# Side-chain replacements in a minibinder against a DUF3574 domain-containing protein

The site on this DUF3574 domain-containing protein from Alphaproteobacteria posed a problem of mixed chemistry. Proline, leucine and alanine formed a small nonpolar patch along a helix, bordered by glutamate, threonine, glutamine and arginine. A binder had to cover that patch without stripping water from the polar groups around it and leaving them unpaired.

Target sequence: MRAVILAAAWLVLVAGTNASSAESAATSCQLINGKSMTQAELLFGRRIAGHGRVSDAQWSDFLLKEVTPRFPDGLTQLRAFGQWRDPDTGRITREPSFVVRIIAAETPETLARLTQISTAYRQRFHQQSVGLTLSTTCASF

Starting 66-residue minibinder: DAEEKYEELMEKYKDSIKKTSRVPLGKGGEFVLYLDKEGDALIVVLFREKDGKLVPSQVLDVPASN

Backbone model:
Amino acid sequence: MRAVILAAAWLVLVAGTNASSAESAATSCQLINGKSMTQAELLFGRRIAGHGRVSDAQWSDFLLKEVTPRFPDGLTQLRAFGQWRDPDTGRITREPSFVVRIIAAETPETLARLTQISTAYRQRFHQQSVGLTLSTTCASF
Amino acid sequence: DAEEKYEELMEKYKDSIKKTSRVPLGKGGEFVLYLDKEGDALIVVLFREKDGKLVPSQVLDVPASN
Repeated sequence: MRAVILAAAWLVLVAGTNASSAESAATSCQLINGKSMTQAELLFGRRIAGHGRVSDAQWSDFLLKEVTPRFPDGLTQLRAFGQWRDPDTGRITREPSFVVRIIAAETPETLARLTQISTAYRQRFHQQSVGLTLSTTCASF
Repeated sequence: DAEEKYEELMEKYKDSIKKTSRVPLGKGGEFVLYLDKEGDALIVVLFREKDGKLVPSQVLDVPASN
């Protein structure tokens, strides 16, 4: 009489996760109770060619009338000093400046509002350009 | 449908669009601005990846939204 011993091998397969990088990024942002948002920085030079500078009073009025209404949920401003090469002369110029940081929804409306702020500043203070940087960030409030 | 609205607005502004500007977002996305001769925005589009290519995901008619 032959005894057949059947050894059941329990194969524990740890299924490797093939989660995409997009799923991993979403999970990481969820850990801080955040969401994907646009981070924008607007760079404003205060020098007015042939006309002195944008004063603190002029800046406060611009912010109140043009920036705050477009981004009422929040903004951060920084007093700074900028350095630029003048494209017409090639000289390095240094000037007082402001940086405005805005964290907002990733929508065409956000970008349209940022460009409207840039246009308003250029027209009001006779500037050639306003610097703009954009990135995607995870933001929690 | 964002693709249908994109095509509609491209036709609406076909004679007015003089410049384009692209703003890469990374992670399979970009904004594209369609500008008139003064540099004012007519259309802003958010492109997102779908099936390995960028397609309109959100579209704004800027003059109509003011």

All structures and outcomes described here came from computation, and none was measured experimentally. Each mutant was compared with the parent sequence, meaning the best design at that point. Replacements always refer to the binder.

## 1. p.Gly26Pro

Binder Gly26 lay in a loop and made no consistent contact with the target. With proline there, the mutant came out about level in the prediction and was not kept. Pro26 rested against target Thr136, and binder Asp40 formed a salt bridge with target Arg122, but these additions brought no evident advantage.

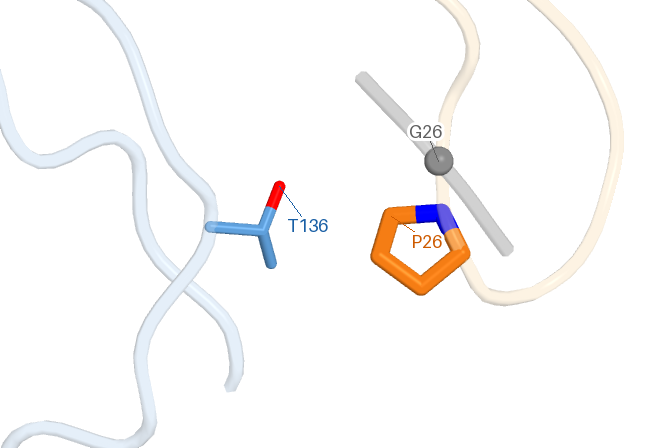
The p.Gly26Pro replacement, with the old residue in gray, the new side chain in orange and target Thr136 in blue. Only one of the repeated predictions is pictured each time, with dashes for its possible hydrogen bonds; a bond that most other predictions lack is treated as absent in the text.

## 2. p.Val23Leu + p.Val44Tyr

Val23, in the binder's first strand, touched target Leu134, while Val44, in the third, sat against target Pro108, Leu111 and Ala112. The pair of replacements was computed to be strongly unfavorable and was dropped. No reliable binding arrangement emerged. Tyrosine may have been too bulky to lie against the helix, although its effect could not be separated from that of Leu23.

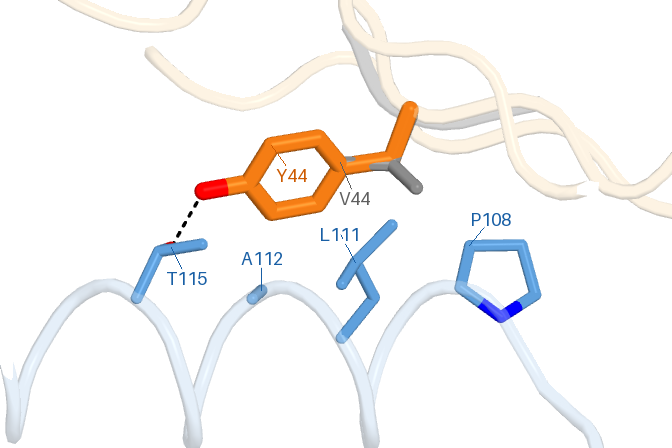
The p.Val44Tyr replacement with target Pro108, Leu111, Ala112 and Thr115.

## 3. p.Phe31Thr + p.Leu60His

Phe31, in the binder's second strand, covered target Glu106, Thr107, Pro108 and Leu111, and Leu60, in the fourth, met target Pro108 and Glu109. This mutant came out far behind in the prediction, leaving the parent sequence in place. Its position on the target was uncertain. Both replacements put more polar groups where the binder had enclosed target Pro108, and either could have disrupted the packing.

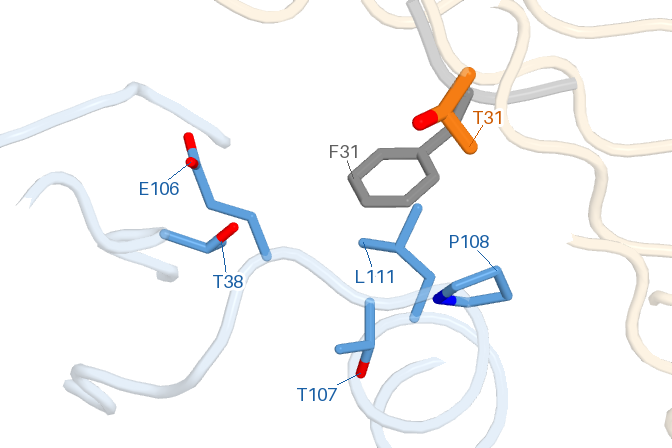
The p.Phe31Thr replacement with target Thr38, Glu106, Thr107, Pro108 and Leu111.

## 4. p.Gln58Val + p.Leu60His

Binder Gln58 and Leu60 both reached target Pro108 from the fourth strand, with Leu60 also touching target Glu109. The combination was computed to be unfavorable and was not retained. It gave no dependable model of the complex. Histidine was shared with the preceding mutant and may have fitted poorly beside the proline ring, but it was not examined alone.

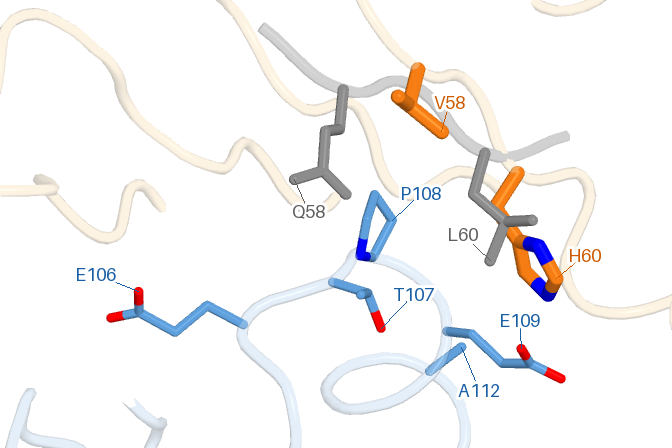
The p.Gln58Val + p.Leu60His replacements with target Glu106, Thr107, Pro108, Glu109 and Ala112.

## 5. p.Val44Phe + p.Val62Phe

Binder Val44 contacted target Pro108, Leu111 and Ala112, and binder Val62 approached the same alanine from a loop. The prediction put the double phenylalanine mutant far behind, and it was discarded. No convincing placement was found. Alanine's short side chain lets a partner lie close to the helix, so one or both rings may have forced the surfaces apart.

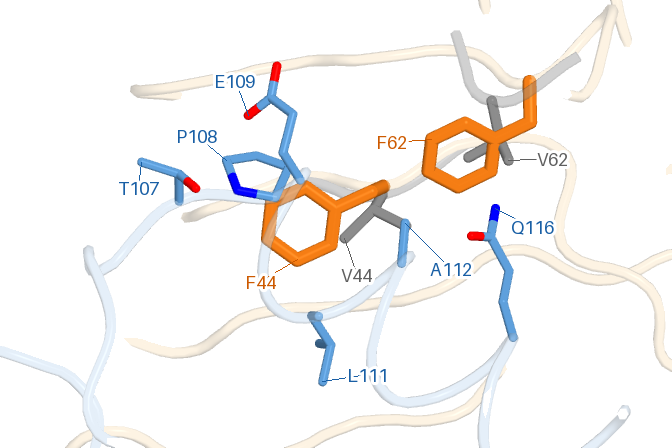
The p.Val44Phe + p.Val62Phe mutant laid onto the parent's pose, with target Pro108, Leu111, Ala112 and Gln116 among the residues drawn.

## 6. p.Val44Trp

Here binder Val44, facing target Pro108, Leu111 and Ala112, was replaced alone. Tryptophan was computed to be highly unfavorable, so valine stayed. The mutant's contacts could not be assigned with confidence. Since tryptophan offers ample nonpolar surface, the likely fault was its size, in keeping with the paired mutants that carried tyrosine or phenylalanine here.

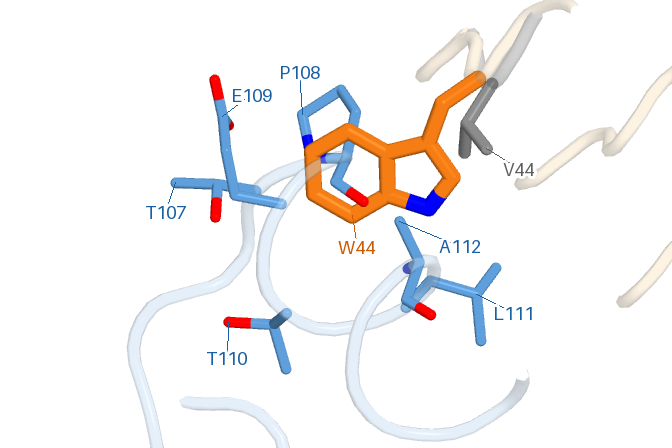
The p.Val44Trp mutant laid onto the parent's pose, beside target residues Thr107 through Ala112.

## 7. p.Leu25Asn

Leu25, in the binder's first strand, only grazed target Glu106 and Thr136. Asparagine was computed to be roughly neutral, and the parent sequence was unchanged. Asn25 made the same marginal contacts, while binder Asp40 gained packing against target Thr119 and a salt bridge to target Arg122. Position 25 was probably too peripheral for its polarity to matter much.

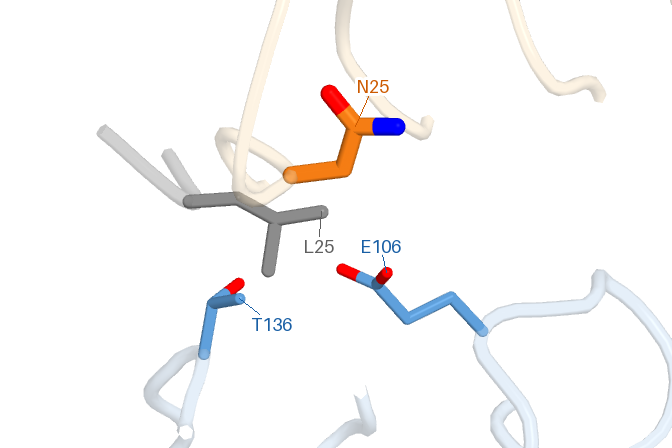
The p.Leu25Asn replacement with target Glu106 and Thr136.

## 8. p.Leu60Val

Binder Leu60 lay across target Pro108 and Glu109 at the start of the helix. The valine mutant came out ahead in the prediction and became the parent sequence.

Val60 touched only target Pro108 in this model. Elsewhere, binder Asp40 met target Thr119 and paired with target Arg122, binder Ala41 settled against target Thr115, and binder Asn66 lost its hydrogen bond to target Gln116. Valine is shorter than leucine and well suited to strands, and it may have let the sheet seat better along the helix. The Asp40 contacts alone were an unlikely explanation, having also appeared with the neutral p.Leu25Asn.

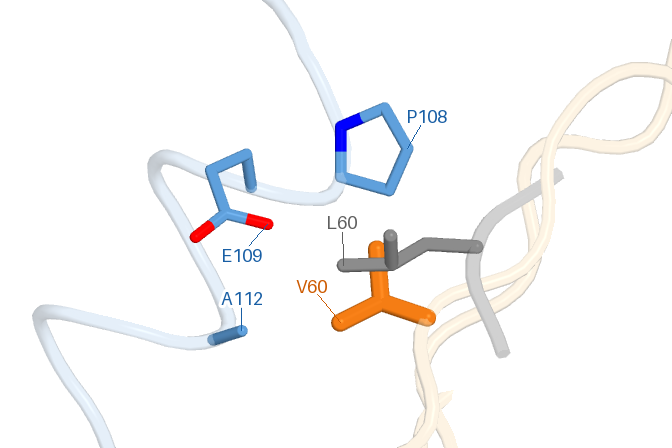
The p.Leu60Val replacement with target Pro108, Glu109 and Ala112.

## 9. p.Ser21Val + p.Gly26Pro

Neither Ser21, in the binder's first strand, nor its loop residue Gly26 had a persistent partner on the target. Together the replacements were computed to be favorable, and both were carried forward. Pro26 again leaned on target Thr136, whereas Val21 made no lasting contact. Valine may have steadied the strand while proline stiffened the loop. Proline alone had been neutral, but in a different parent sequence, so the gain could not be assigned to either replacement.

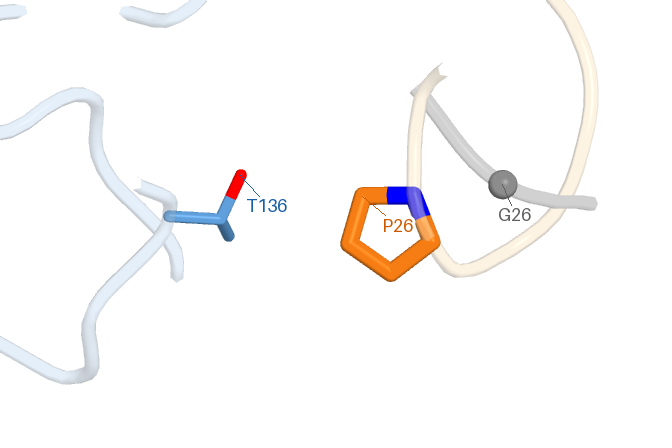
The p.Gly26Pro replacement beside target Thr136.

## 10. p.Phe31Lys

The ring of binder Phe31 spanned target Glu106, Thr107, Pro108 and Leu111, where a loop entered the helix. Lysine came out far behind in the prediction and was rejected. The complex was not confidently modelled. Although lysine could in principle pair with target Glu106, a flexible, charged chain was probably a poor substitute for a broad nonpolar face.

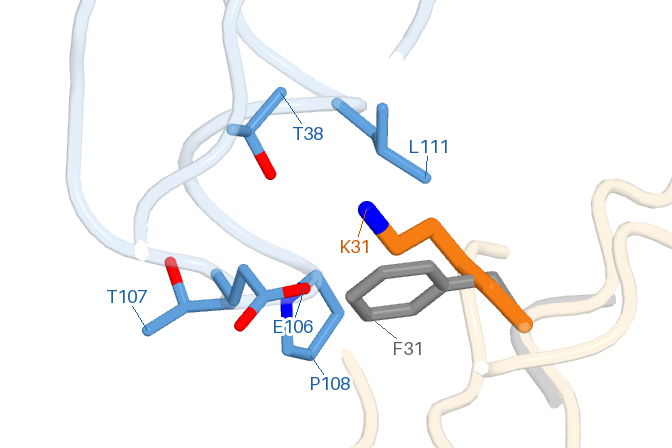
The p.Phe31Lys mutant laid onto the parent's pose, with target Thr38, Glu106, Thr107, Pro108 and Leu111.

## 11. p.Phe31Leu

Binder Phe31, with the same contacts from target Glu106 to Leu111, was next replaced by leucine. The change was computed to be strongly unfavorable, and phenylalanine was retained. Leu31 still touched target Thr107, Pro108 and Leu111 but no longer reached Glu106. Hydrophobicity alone therefore seemed insufficient, and the reach or flatness of the aromatic ring probably mattered.

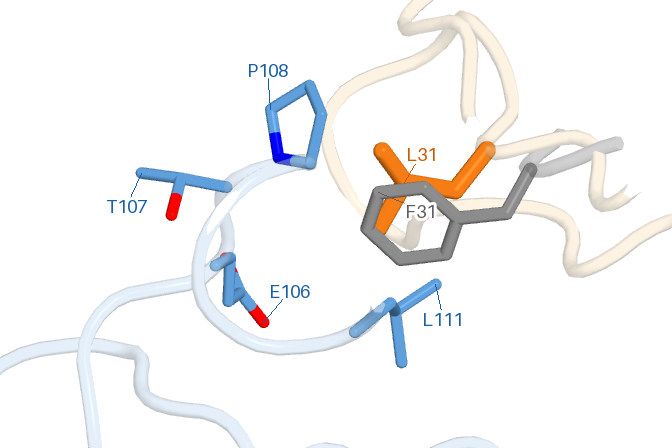
The p.Phe31Leu replacement with target Glu106, Thr107, Pro108 and Leu111.

## 12. p.Val44Glu

Binder Val44 occupied the nonpolar patch of target Pro108, Leu111 and Ala112. With glutamate there, the design fell far behind in the prediction and was set aside. No trustworthy pose was obtained. Burying a carboxylate against these residues would probably cost it its hydration without supplying a charged or hydrogen-bonding partner.

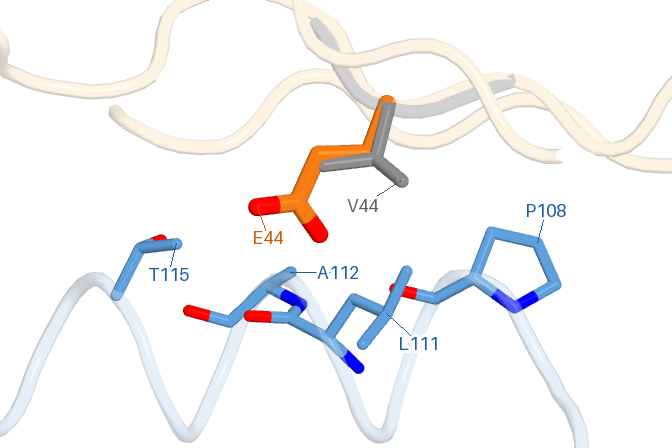
The p.Val44Glu mutant laid onto the parent's pose, with target Pro108, Leu111, Ala112 and Thr115.

## 13. p.Leu46Phe + p.Val60Asn

Leu46, in the binder's third strand, touched target Pro108, and binder Val60 contacted target Pro108, Glu109 and Ala112 in the current parent sequence. This pair was computed to be very unfavorable and was not adopted. Its binding geometry remained unresolved. Crowding by Phe46, loss of nonpolar packing at Asn60, or both could have been responsible.

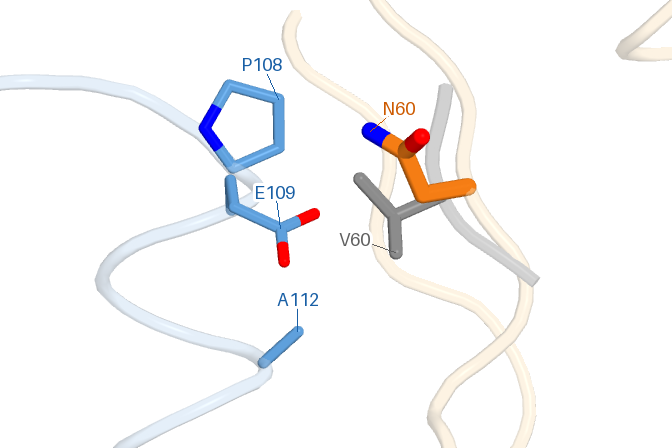
The p.Val60Asn replacement, with the mutant laid onto the parent's pose, beside target Pro108, Glu109 and Ala112.

## 14. p.Val62Leu + p.Asn66Val

In the binder's terminal loop, Val62 lay against target Ala112 and Gln116 and made a backbone hydrogen bond to the latter. Binder Asn66 touched target Gln116 and hydrogen-bonded to target Arg70. The mutant came out far behind in the prediction, so the parent sequence stood. It could not be placed reliably. Leucine may have displaced the loop, and valine lacked asparagine's hydrogen-bonding amide, but the two effects were not separated.

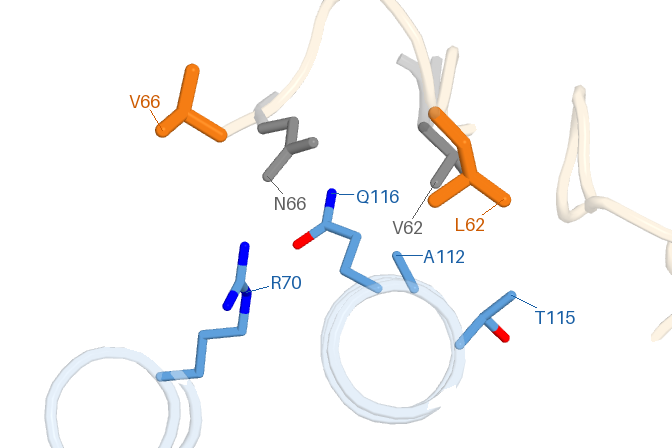
The p.Val62Leu + p.Asn66Val replacements with target Arg70, Ala112, Thr115 and Gln116.

## 15. p.Val44Ile + p.Gln58Glu

Binder Val44 faced target Pro108, Leu111 and Ala112, and binder Gln58 flanked the same proline. The prediction showed essentially no change, and neither replacement was kept. Ile44 and Glu58 preserved those contacts, although binder Val60 lost touch with target Ala112. Position 44 apparently had room for one more carbon in a branched aliphatic chain, and the charge at position 58 may have remained exposed to water.

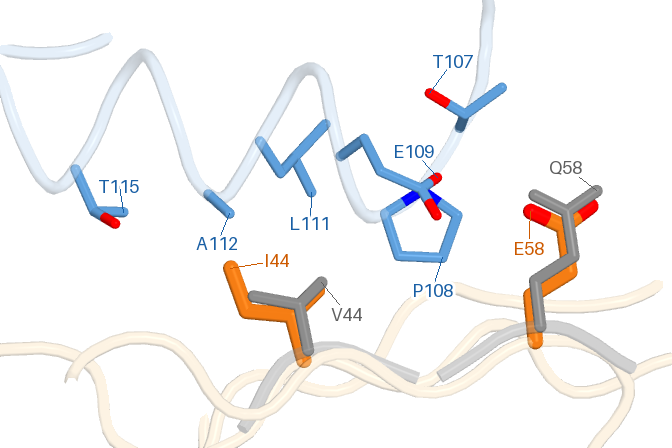
The p.Val44Ile + p.Gln58Glu replacements with target Thr107, Pro108, Glu109, Leu111, Ala112 and Thr115.

## 16. p.Leu35Phe

Leu35, in the binder's second strand, had no regular contact with the target. Phenylalanine came out far ahead in the prediction and entered the parent sequence. Phe35 made no stable target contact either, so the contacts did not explain the gain. Better packing within the binder was one possibility.

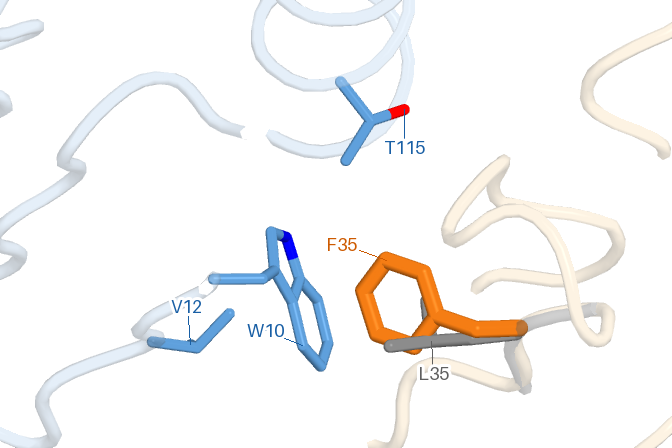
The p.Leu35Phe replacement, with the old binder laid onto the new pose and target Trp10, Val12 and Thr115 drawn.

## 17. p.Leu33Tyr

Binder Leu33, also in the second strand, rested on target Leu111. Tyrosine was computed to be strongly unfavorable and was not carried forward. No well-defined complex resulted. A longer, rigid side chain ending in a hydroxyl may have been unable to fit where the two leucines had met.

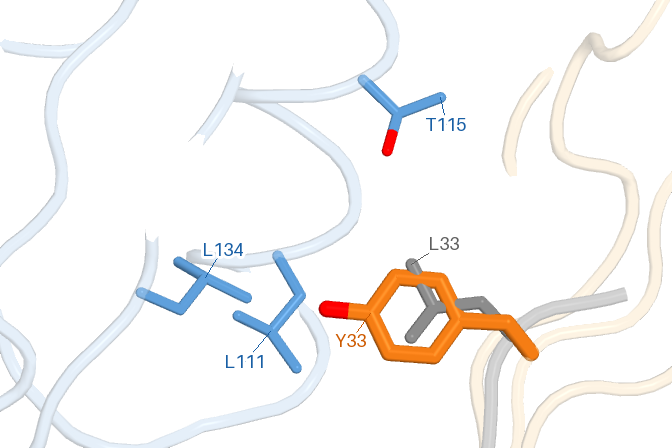
The p.Leu33Tyr replacement with target Leu111, Thr115 and Leu134.

## The resulting design and the preferences of the site

The best design was mutant 16, carrying p.Ser21Val + p.Gly26Pro + p.Leu35Phe + p.Leu60Val. It came out far ahead of the starting sequence in the prediction, with a confidently modelled interface.

Final sequence: DAEEKYEELMEKYKDSIKKTVRVPLPKGGEFVLYFDKEGDALIVVLFREKDGKLVPSQVVDVPASN

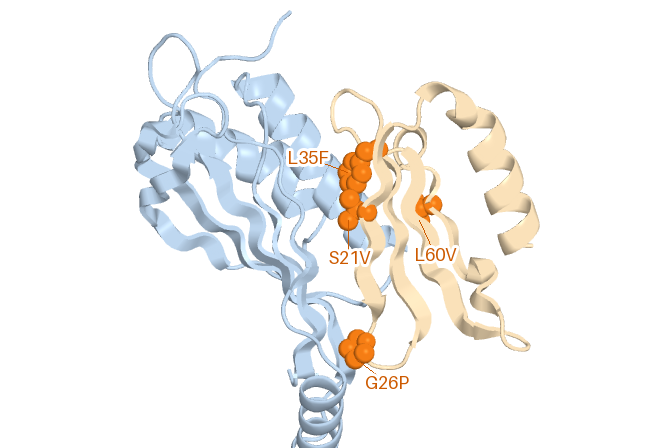
The whole final complex, with the target in pale blue, the binder in pale orange and side chains that differ from the start as orange spheres.

The predictions favored a closely fitted nonpolar surface over target Pro108, Leu111 and Ala112. On the binder, this meant phenylalanine at position 31, valine or possibly isoleucine at 44, leucine at 33 and valine in preference to leucine at 60, with Leu46, Gln58 and Val62 completing the cover. Binder Val23 and Pro26 extended the packing to target Leu134 and Thr136. Away from direct contact, the predictions favored binder Phe35, and Val21 when introduced with Pro26.

Polar contacts lined the edge of the final model, although their individual value was not tested. Binder Asp40 formed a salt bridge with target Arg122 and a hydrogen bond with target Thr119, next to binder Ala41 on target Thr115. Binder Glu38 and Gly39 made backbone hydrogen bonds to that arginine, and binder Val62 and Ser65 hydrogen-bonded to target Gln116.

The predictions argued against a bulky ring or a carboxylate at binder position 44, loss of the aromatic ring at 31, and tyrosine at 33. On the weaker evidence of paired replacements, they also discouraged polar side chains at 60, larger ones at 46 or 62, and loss of the amide at 66.